The target is the LUD domain-containing protein from Saprospiraceae bacterium.

Target sequence: MDPKKQILDRIRSIRQAPKPYPPQAIESQETDLVEAFTGMVKLSGSTLLRFEDQQTMIDEFVKAGHPVNEWVSTWDPLISMGASEAGKFTDARKVISCAVLPGKFGVAENGAVWVPEEAMGQRTIPFLAEHLILIVHAKDLVATMHQVYAVNQPGNYGLFIAGPSKTADIEQHLVLGAQGPLAHTVILLG

Starting minibinder: RFLIIMFFKDEDGETQFIDLSDYEIIDASDDEIVLKADDGSIVILKFRDDDSRLTPDVEVEENQ

Backbone model:
């Protein structure tokens, strides 16, 4: 039996069927999406932080004294603050304490953040970090996962992330090199 | 409820989705991700990139 077909048959329950978009008033959609997204992020077990803009977030991180020089990122402002470039991170035996990645879209229906491959630096980064921080602009919230697929033609690989991995919960304890983050924070800008 | 859905285009160019909550991730590198299904079978997603395209190969190991 073809192993590829066997696996594809098992994942068929995850298929993303096209869904019609409901008509909505343009002026009210972002506020409704922010409330829905925020609620779903919190329900997924993630921390939500909101800042008016990038500079406000940066000012608060500096004030808080976060050890950004120990973190990895693909987000230029954080790299300028001293974070390591995630694309140049080697497969070290060392656990990544925090990774900060830009999300391209936030999905209100389930609190997921779409992280395309180019935002990861390396495919392993979202899975190696003990704390994963995803940055999403409020203007980039969409109602459904279908809108990500229909609006943004995805490349060859990416992740929808709505919280820590279920596998990490099953293991009960995250050990060095364990699967998925222990903590997840979504930062909403705008 | 925690959710991670992996999106990829397979070697035939078809879009595939894997809900990782149904799997245990037992290894990951830039070249492959190794998943363990609930029935104990091992699924290996291998990333082949000959320019800017990923083409996963799927392997099932016996007696896992």
């Amino acid at each position: 039996m073809d192993p590829k077909k066997q696996i594809l048959d098992r994942i068929r329950s995850i298929r993303q069927a096209p869904k019609p978009y409901p008509p909505q008033a343009i002026e009210s959609q972002e506020t409704d999406l922010v409330e829905a997204f925020t609620g779903m992020v919190k329900l997924s077990g993630s921390t939500l932080l909101r800042f008016e803009d990038q500079q406000t977030m940066i000012d608060e991180f500096v004030k808080a004294g976060h050890p950004v020089n120990e973190w990895v990122s693909t987000w230029d402002p954080l790299i300028s603050m001293g974070a390591s470039e995630a694309g140049k991170f080697t497969d070290a035996r060392k656990v990544i304490s925090c990774a900060v990645l830009p999300g391209k879209f936030g999905v209100a229906e389930n609190g997921a953040v779409w992280v395309p491959e180019e935002a990861m630096g390396q495919r392993t980064i979202p899975f190696l970090a003990e704390h994963l921080i995803l940055i999403v602009h409020a203007k980039d919230l969409v109602a459904t996962m279908h809108q990500v697929y229909a609006v943004n033609q995805p490349g060859n690989y990416g992740l929808f992330i709505a919280g820590p991995s279920k596998t990490a919960d099953i293991e009960q304890h995250l050990v060095l090199g364990a699967q998925g983050p222990l903590a997840h924070t979504v930062i909403l800008l705008g | 409820r925690f959710l991670i859905i992996m999106f990829f285009k397979d070697e035939d160019g078809e879009t595939q989705f894997i809900d990782l909550s149904d799997y245990e991730i037992i290894d990951a590198s830039d070249d492959e991700i190794v998943l363990k299904a609930d029935d104990g079978s091992i699924v290996i997603l291998k990333f082949r990139d000959d320019d800017s395209r990923l083409t996963p190969d799927v392997e099932v190991e016996e007696n896992q």

Every structure and binding outcome here is a prediction from modelled complexes, not a measurement.

## Design 1: Asp30→Ser

Q: The binder's loop residue Asp30 forms a salt bridge and hydrogen bonds with target Arg123. Is predicted binding preserved, improved, or reduced following Asp30→Ser?

A: Reduced. Ser30 only grazes target Ala92, Gln122 and Thr124. Short and uncharged, it probably cannot replace aspartate's hold on the arginine. The starting design remains the current lead.

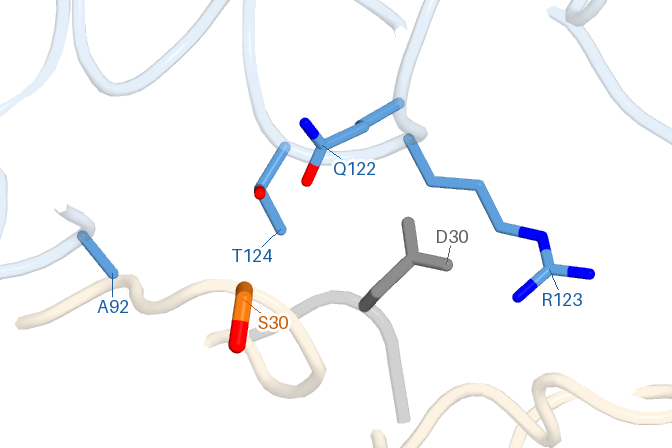
Asp30→Ser near target Gln122, Arg123 and Thr124, with the old side chain gray, the new one orange and target residues blue. Dashes in these pictures mark polar contacts in a single prediction; only those that persist from model to model count as bonds in the text.

## Design 2: Asp22→Ser

Q: Asp22, in a binder loop, just brushes target Ile14. Should I expect Asp22→Ser to leave binding intact, or change it?

A: Change it, much for the worse in the prediction. Ser22 makes no lasting contact, and the binder repositions. So faint an original contact does not explain the loss. The swap is dropped.

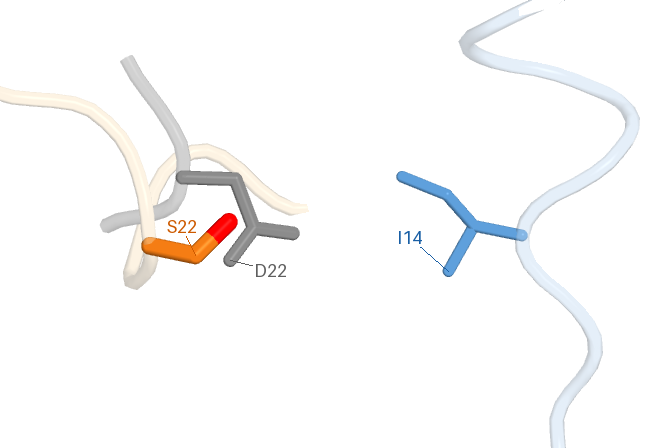
Asp22→Ser with target Ile14.

## Design 3: Phe2→Val

Q: Near the binder's N-terminus, Phe2 rests against target loop residues Gly163 and Pro164. Is the predicted effect of Phe2→Val on affinity enhancing, neutral, or detrimental?

A: Detrimental. Val2 meets target Ile161, Pro181 and His184 instead. A broad ring may cover the glycine-proline surface better than a small branched side chain can. Phe2 stays.

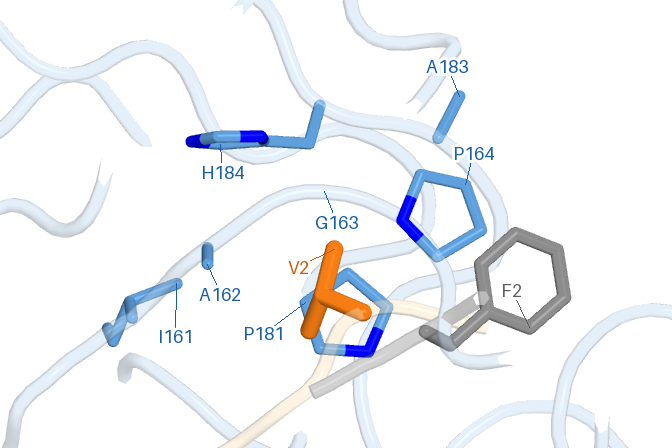
Phe2→Val, old binder overlaid on the new pose, with target Ile161, Gly163, Pro164, Pro181 and His184.

## Design 4: Ile5→Lys

Q: In the binder's first strand, Ile5 touches target Met145 and pairs its backbone with target Phe160. What's Ile5→Lys likely to do to predicted binding?

A: Likely diminish it. Lys5 keeps both interactions and also lies against Phe160, but the binder moves. A charge probably suits these nonpolar neighbours poorly, and lysine favors strands less than isoleucine does. Ile5 stays.

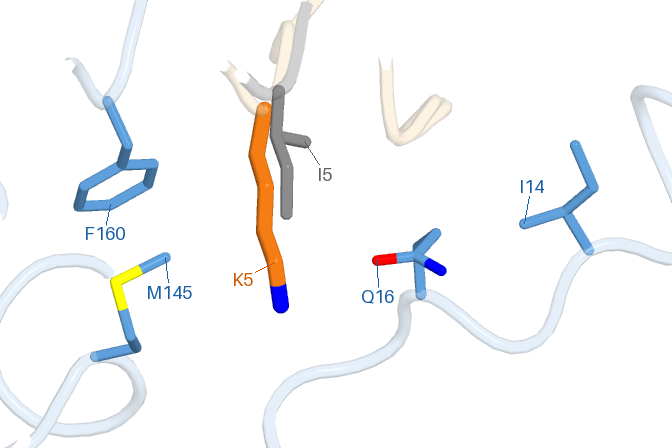
Ile5→Lys with target Met145 and Phe160.

## Design 5: Glu11→Ala

Q: Binder loop residue Glu11 forms a salt bridge with Lys4 on a target helix. Does Glu11→Ala weaken or strengthen predicted binding?

A: Neither; it's about steady. Ala11 loses the contact, so this bridge seems dispensable, as ion pairs on flexible loops often are. The current lead is unchanged.

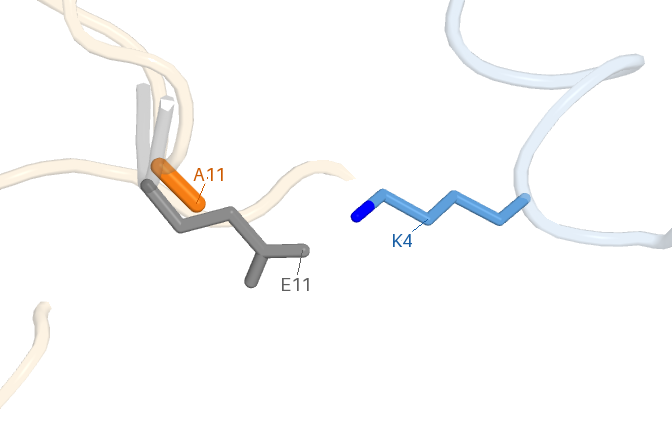
Glu11→Ala with target Lys4.

## Design 6: Tyr23→Gly

Q: Tyr23, in a binder loop, lightly touches target Arg10 and Ile11. Is modelled binding preserved, improved, or reduced following Tyr23→Gly?

A: Reduced. The binder settles differently, leaving Gly23 in faint contact with target Gln179. Replacing a large ring with flexible glycine may loosen the loop. The swap is dropped.

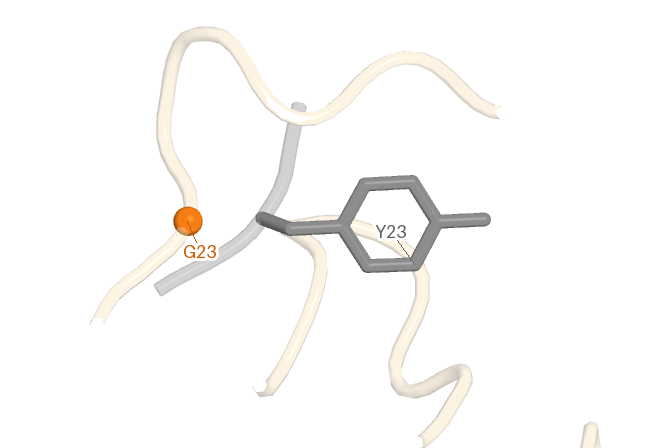
Tyr23→Gly, old binder overlaid on the new pose, with no target residue near enough to draw.

## Design 7: Phe7→Tyr

Q: Phe7, in the binder's first strand, nestles among target Trp114, Tyr149, Pro154 and Tyr157, and its backbone bonds to target Gly158. Should I expect Phe7→Tyr to leave binding intact, or change it?

A: Change it, for the worse in the prediction. Tyr7 keeps Trp114 and the backbone bond and reaches target Asn156, but loses Tyr149, Pro154 and Tyr157. The added hydroxyl probably fits this largely nonpolar pocket poorly. Phe7 stays.

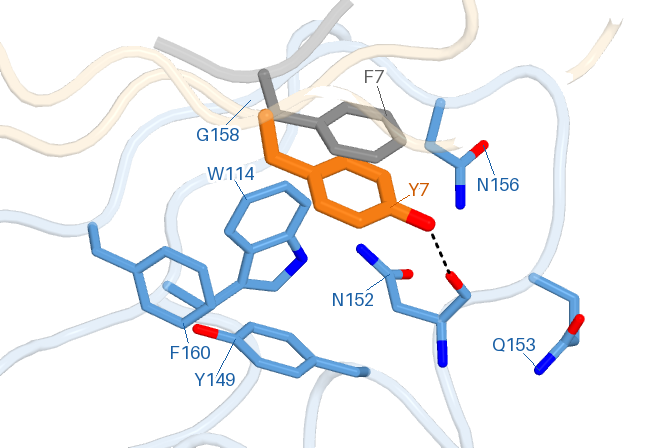
Phe7→Tyr with target Trp114, Tyr149, Asn156 and Gly158.

## Design 8: Glu24→Gln

Q: Glu24, in the binder's third strand, skims target Thr167. Is the predicted effect of Glu24→Gln on affinity enhancing, neutral, or detrimental?

A: Detrimental. Gln24 has no regular partner on the target. The swap removes a charge while keeping the size, but the contacts offer no clear reason for the decline. Glu24 stays.

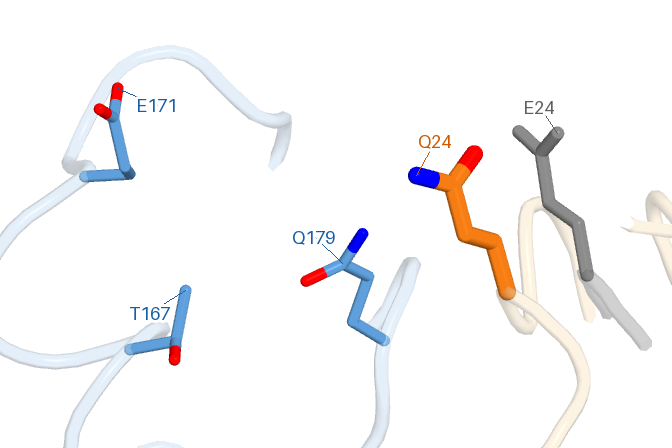
Glu24→Gln with target Thr167, Glu171 and Gln179.

## Design 9: Phe8→Leu

Q: Phe8, in the binder's first strand, makes only glancing contact with target Asn156 and Tyr157. What's Phe8→Leu likely to do to predicted binding?

A: Likely diminish it, sharply. Leu8 grazes the same residues, yet the binder is displaced and loses its links to target Lys4 and Arg10 from Glu11 and Ser41. The ring may support the binder's own fold. The swap is dropped.

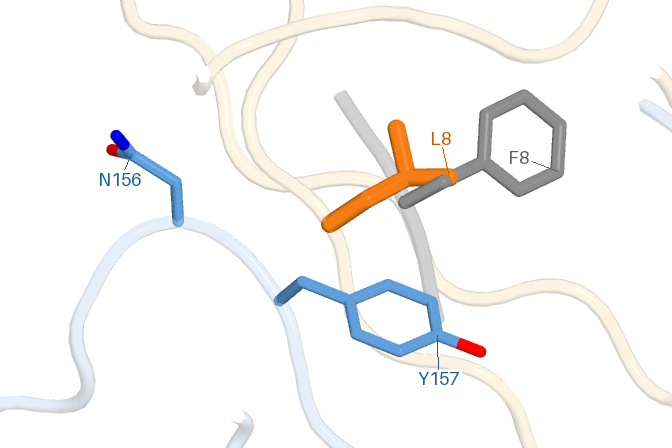
Phe8→Leu with target Asn156 and Tyr157.

## Design 10: Ala28→Val

Q: Ala28, in the binder's third strand, just reaches target Thr124. Does Ala28→Val weaken or strengthen predicted binding?

A: Strengthens. Val28 sits against target Thr124 and Phe127. Elsewhere, binder Asp51 gains a hydrogen bond to target Asn156, and binder Ser52 bonds to target Glu117 and Arg123. Valine suits a strand and probably fills nonpolar space that alanine leaves open. This design becomes the current lead.

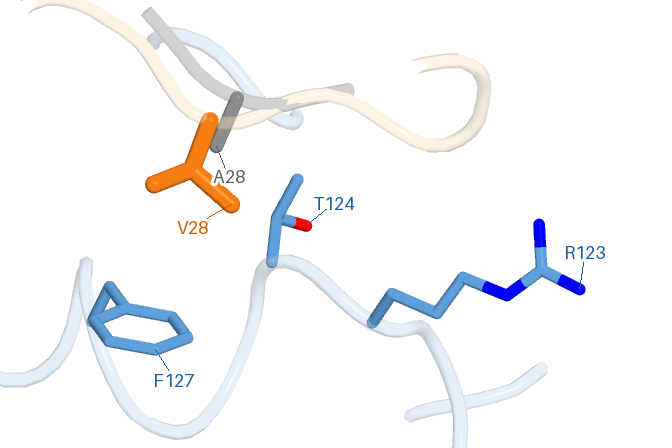
Ala28→Val with target Arg123, Thr124 and Phe127.

## Design 11: Leu20→Lys

Q: Binder loop residue Leu20 leans on target Phe127. Is predicted binding preserved, improved, or reduced following Leu20→Lys?

A: Greatly reduced. Lys20 leaves the target, the binder moves, and binder Ile4 loses target Leu159. The charged lysine probably prefers water to the hydrophobic patch that leucine covers. Leu20 stays.

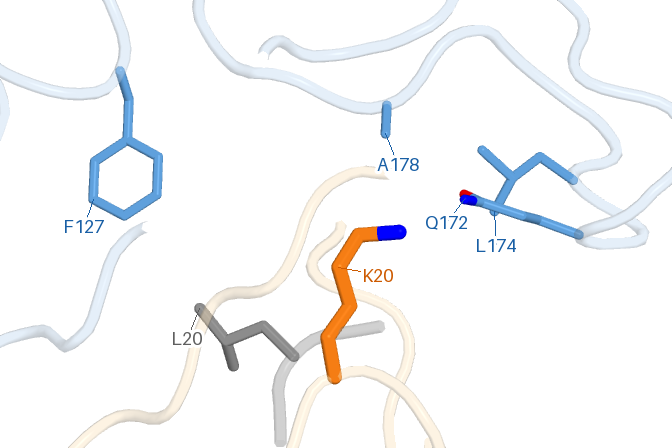
Leu20→Lys with target Phe127, Leu174 and Ala178.

## Design 12: Val60→Asp

Q: In the current lead, Val60 in the binder's tail has no consistent target contact. Should I expect Val60→Asp to leave binding intact, or change it?

A: Leave it about intact, the prediction says. Asp60 is equally unengaged, which probably lets it carry a charge at little cost. The swap is not kept.

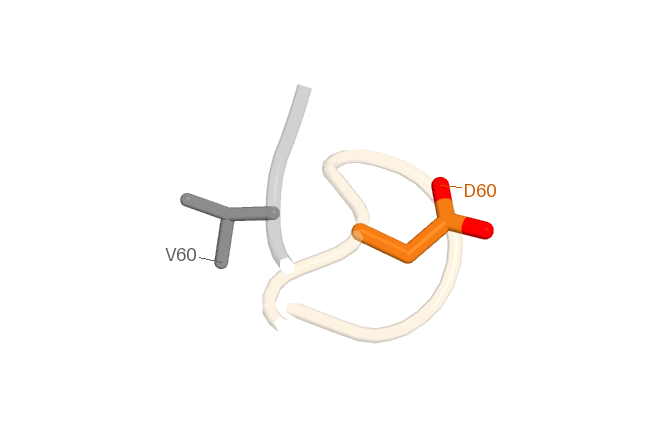
Val60→Asp, old binder overlaid on the new pose, with no target residue near enough to draw.

## Design 13: Arg53→Met

Q: Arg53, in the binder's sixth strand, lies against target Asn156. Is the predicted effect of Arg53→Met on affinity enhancing, neutral, or detrimental?

A: Detrimental. Met53 only brushes Asn156, and binder Asp51 and Ser52 lose their hydrogen bonds to the target. Arginine's long, polar side chain may help hold this stretch in place. Arg53 stays.

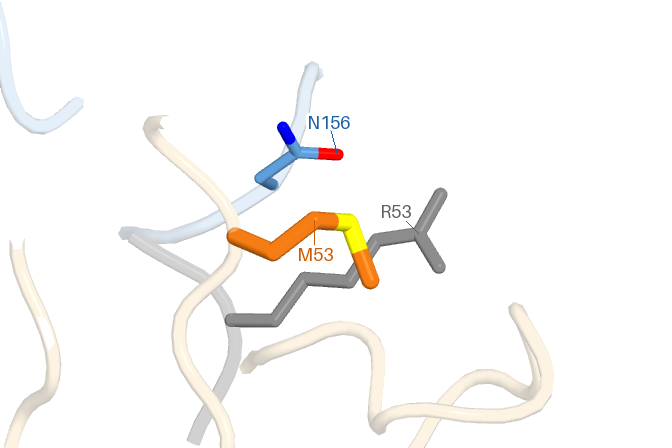
Arg53→Met with target Asn156.

## Design 14: Pro56→Glu

Q: Pro56, in the binder's sixth strand, contacts Ile7, Leu8 and Ile11 on the target's N-terminal helix. What's Pro56→Glu likely to do to predicted binding?

A: Likely enhance it. Glu56 keeps Leu8 and forms salt bridges with target Arg12 and Arg15, although binder Asp10 loses its bridge to Arg12. Glutamate seems well matched here, offering a short carbon stem to the leucine and a negative tip to the arginines. This design, which retains Val28, becomes the current lead.

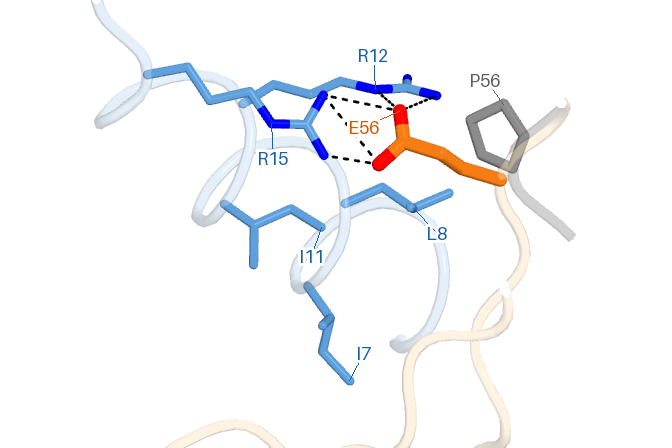
Pro56→Glu with target Ile7, Leu8, Ile11, Arg12 and Arg15.

## Design 15: Leu3→Asn

Q: Leu3, in the binder's first strand, touches target Ala162 and shares a backbone hydrogen bond with it. Does Leu3→Asn weaken or strengthen predicted binding?

A: Neither; it's roughly steady. Asn3 gives up the packing but keeps the backbone bond, suggesting that the main chain matters most here. The current lead keeps Leu3.

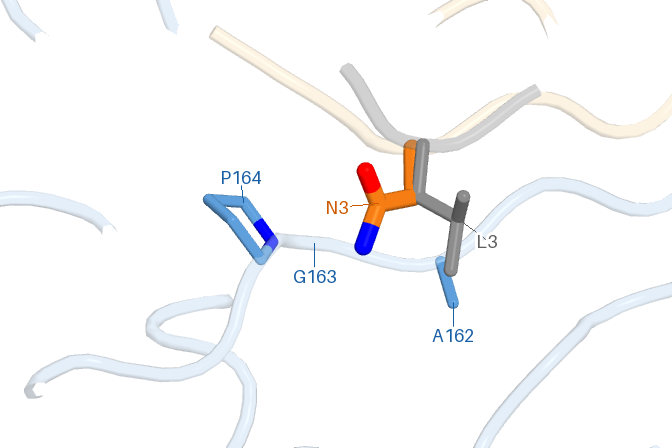
Leu3→Asn with target Ala162, Gly163 and Pro164.

## Design 16: Phe7→Met

Q: Binder Phe7 still occupies the pocket of target Trp114, Tyr149, Pro154 and Tyr157. Is modelled binding preserved, improved, or reduced following Phe7→Met?

A: Essentially preserved. Met7 keeps all but Tyr157, along with the backbone bond to target Gly158. Together with the tyrosine result, this suggests that a nonpolar fit matters more than an aromatic ring. The current lead keeps Phe7.

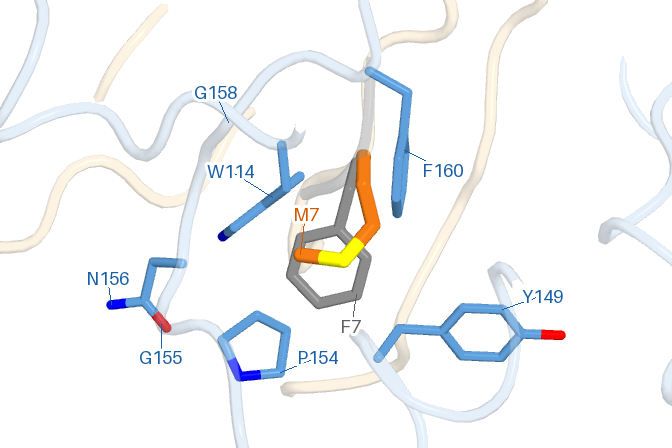
Phe7→Met with target Trp114, Tyr149, Pro154 and Gly158.

## Design 17: Asp57→Trp

Q: Asp57, in the binder's sixth strand, forms a salt bridge with target Lys4. Should I expect Asp57→Trp to leave binding intact, or change it?

A: Change it, far for the worse in the prediction. Trp57 lies on target Leu8 and Ile11, but the Lys4 bridge disappears, as do both arginine bridges from binder Glu56. The bulky ring probably disturbs how this strand meets the helix. The swap is dropped.

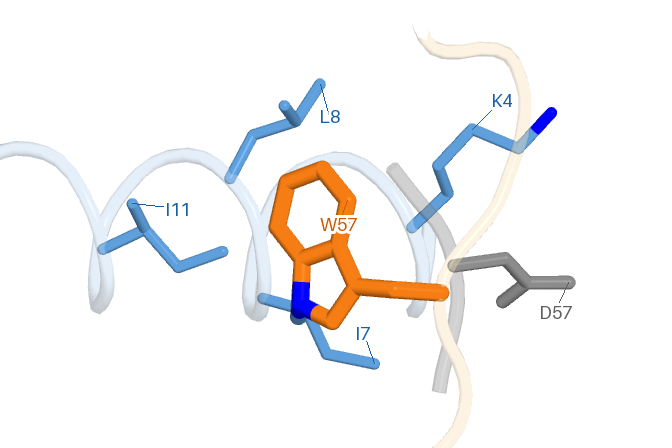
Asp57→Trp with target Lys4, Ile7, Leu8 and Ile11.

## What the predictions favor

The best design is Design 14, carrying Ala28→Val/Pro56→Glu. It is predicted to bind far better than the start, with a confidently modelled interface.

Final sequence: RFLIIMFFKDEDGETQFIDLSDYEIIDVSDDEIVLKADDGSIVILKFRDDDSRLTEDVEVEENQ

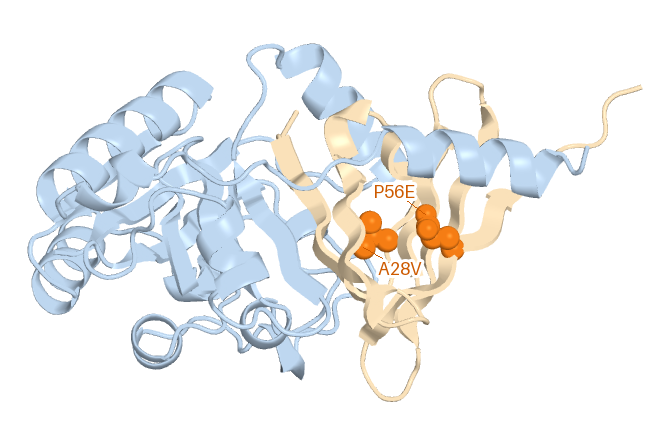
The final complex, target pale blue and binder pale orange, with the changed side chains at binder positions 28 and 56 as orange spheres.

The predictions favor a binder strand whose positions 3, 5, 7 and 9 pair through the backbone with target Ala162, Phe160, Gly158 and Asn156. Along the binder, position 2 prefers a broad ring, 5 a hydrophobic side chain, and 7 phenylalanine or methionine, while 3 tolerates asparagine.

Target Phe127 favors nonpolar cover from binder Leu20 and Val28. The target's basic residues favor acids: binder Asp30 by Arg123, Glu56 by Arg12 and Arg15, and Asp57 by Lys4. Binder Arg53 is preferred to methionine beside target Asn156.

The predictions argue against lysine at binder positions 5 and 20, tyrosine at 7 and tryptophan at 57. They also urge caution with binder Phe8, Asp22, Tyr23 and Glu24, which hardly touch the target yet are all costly to replace in the swaps tried.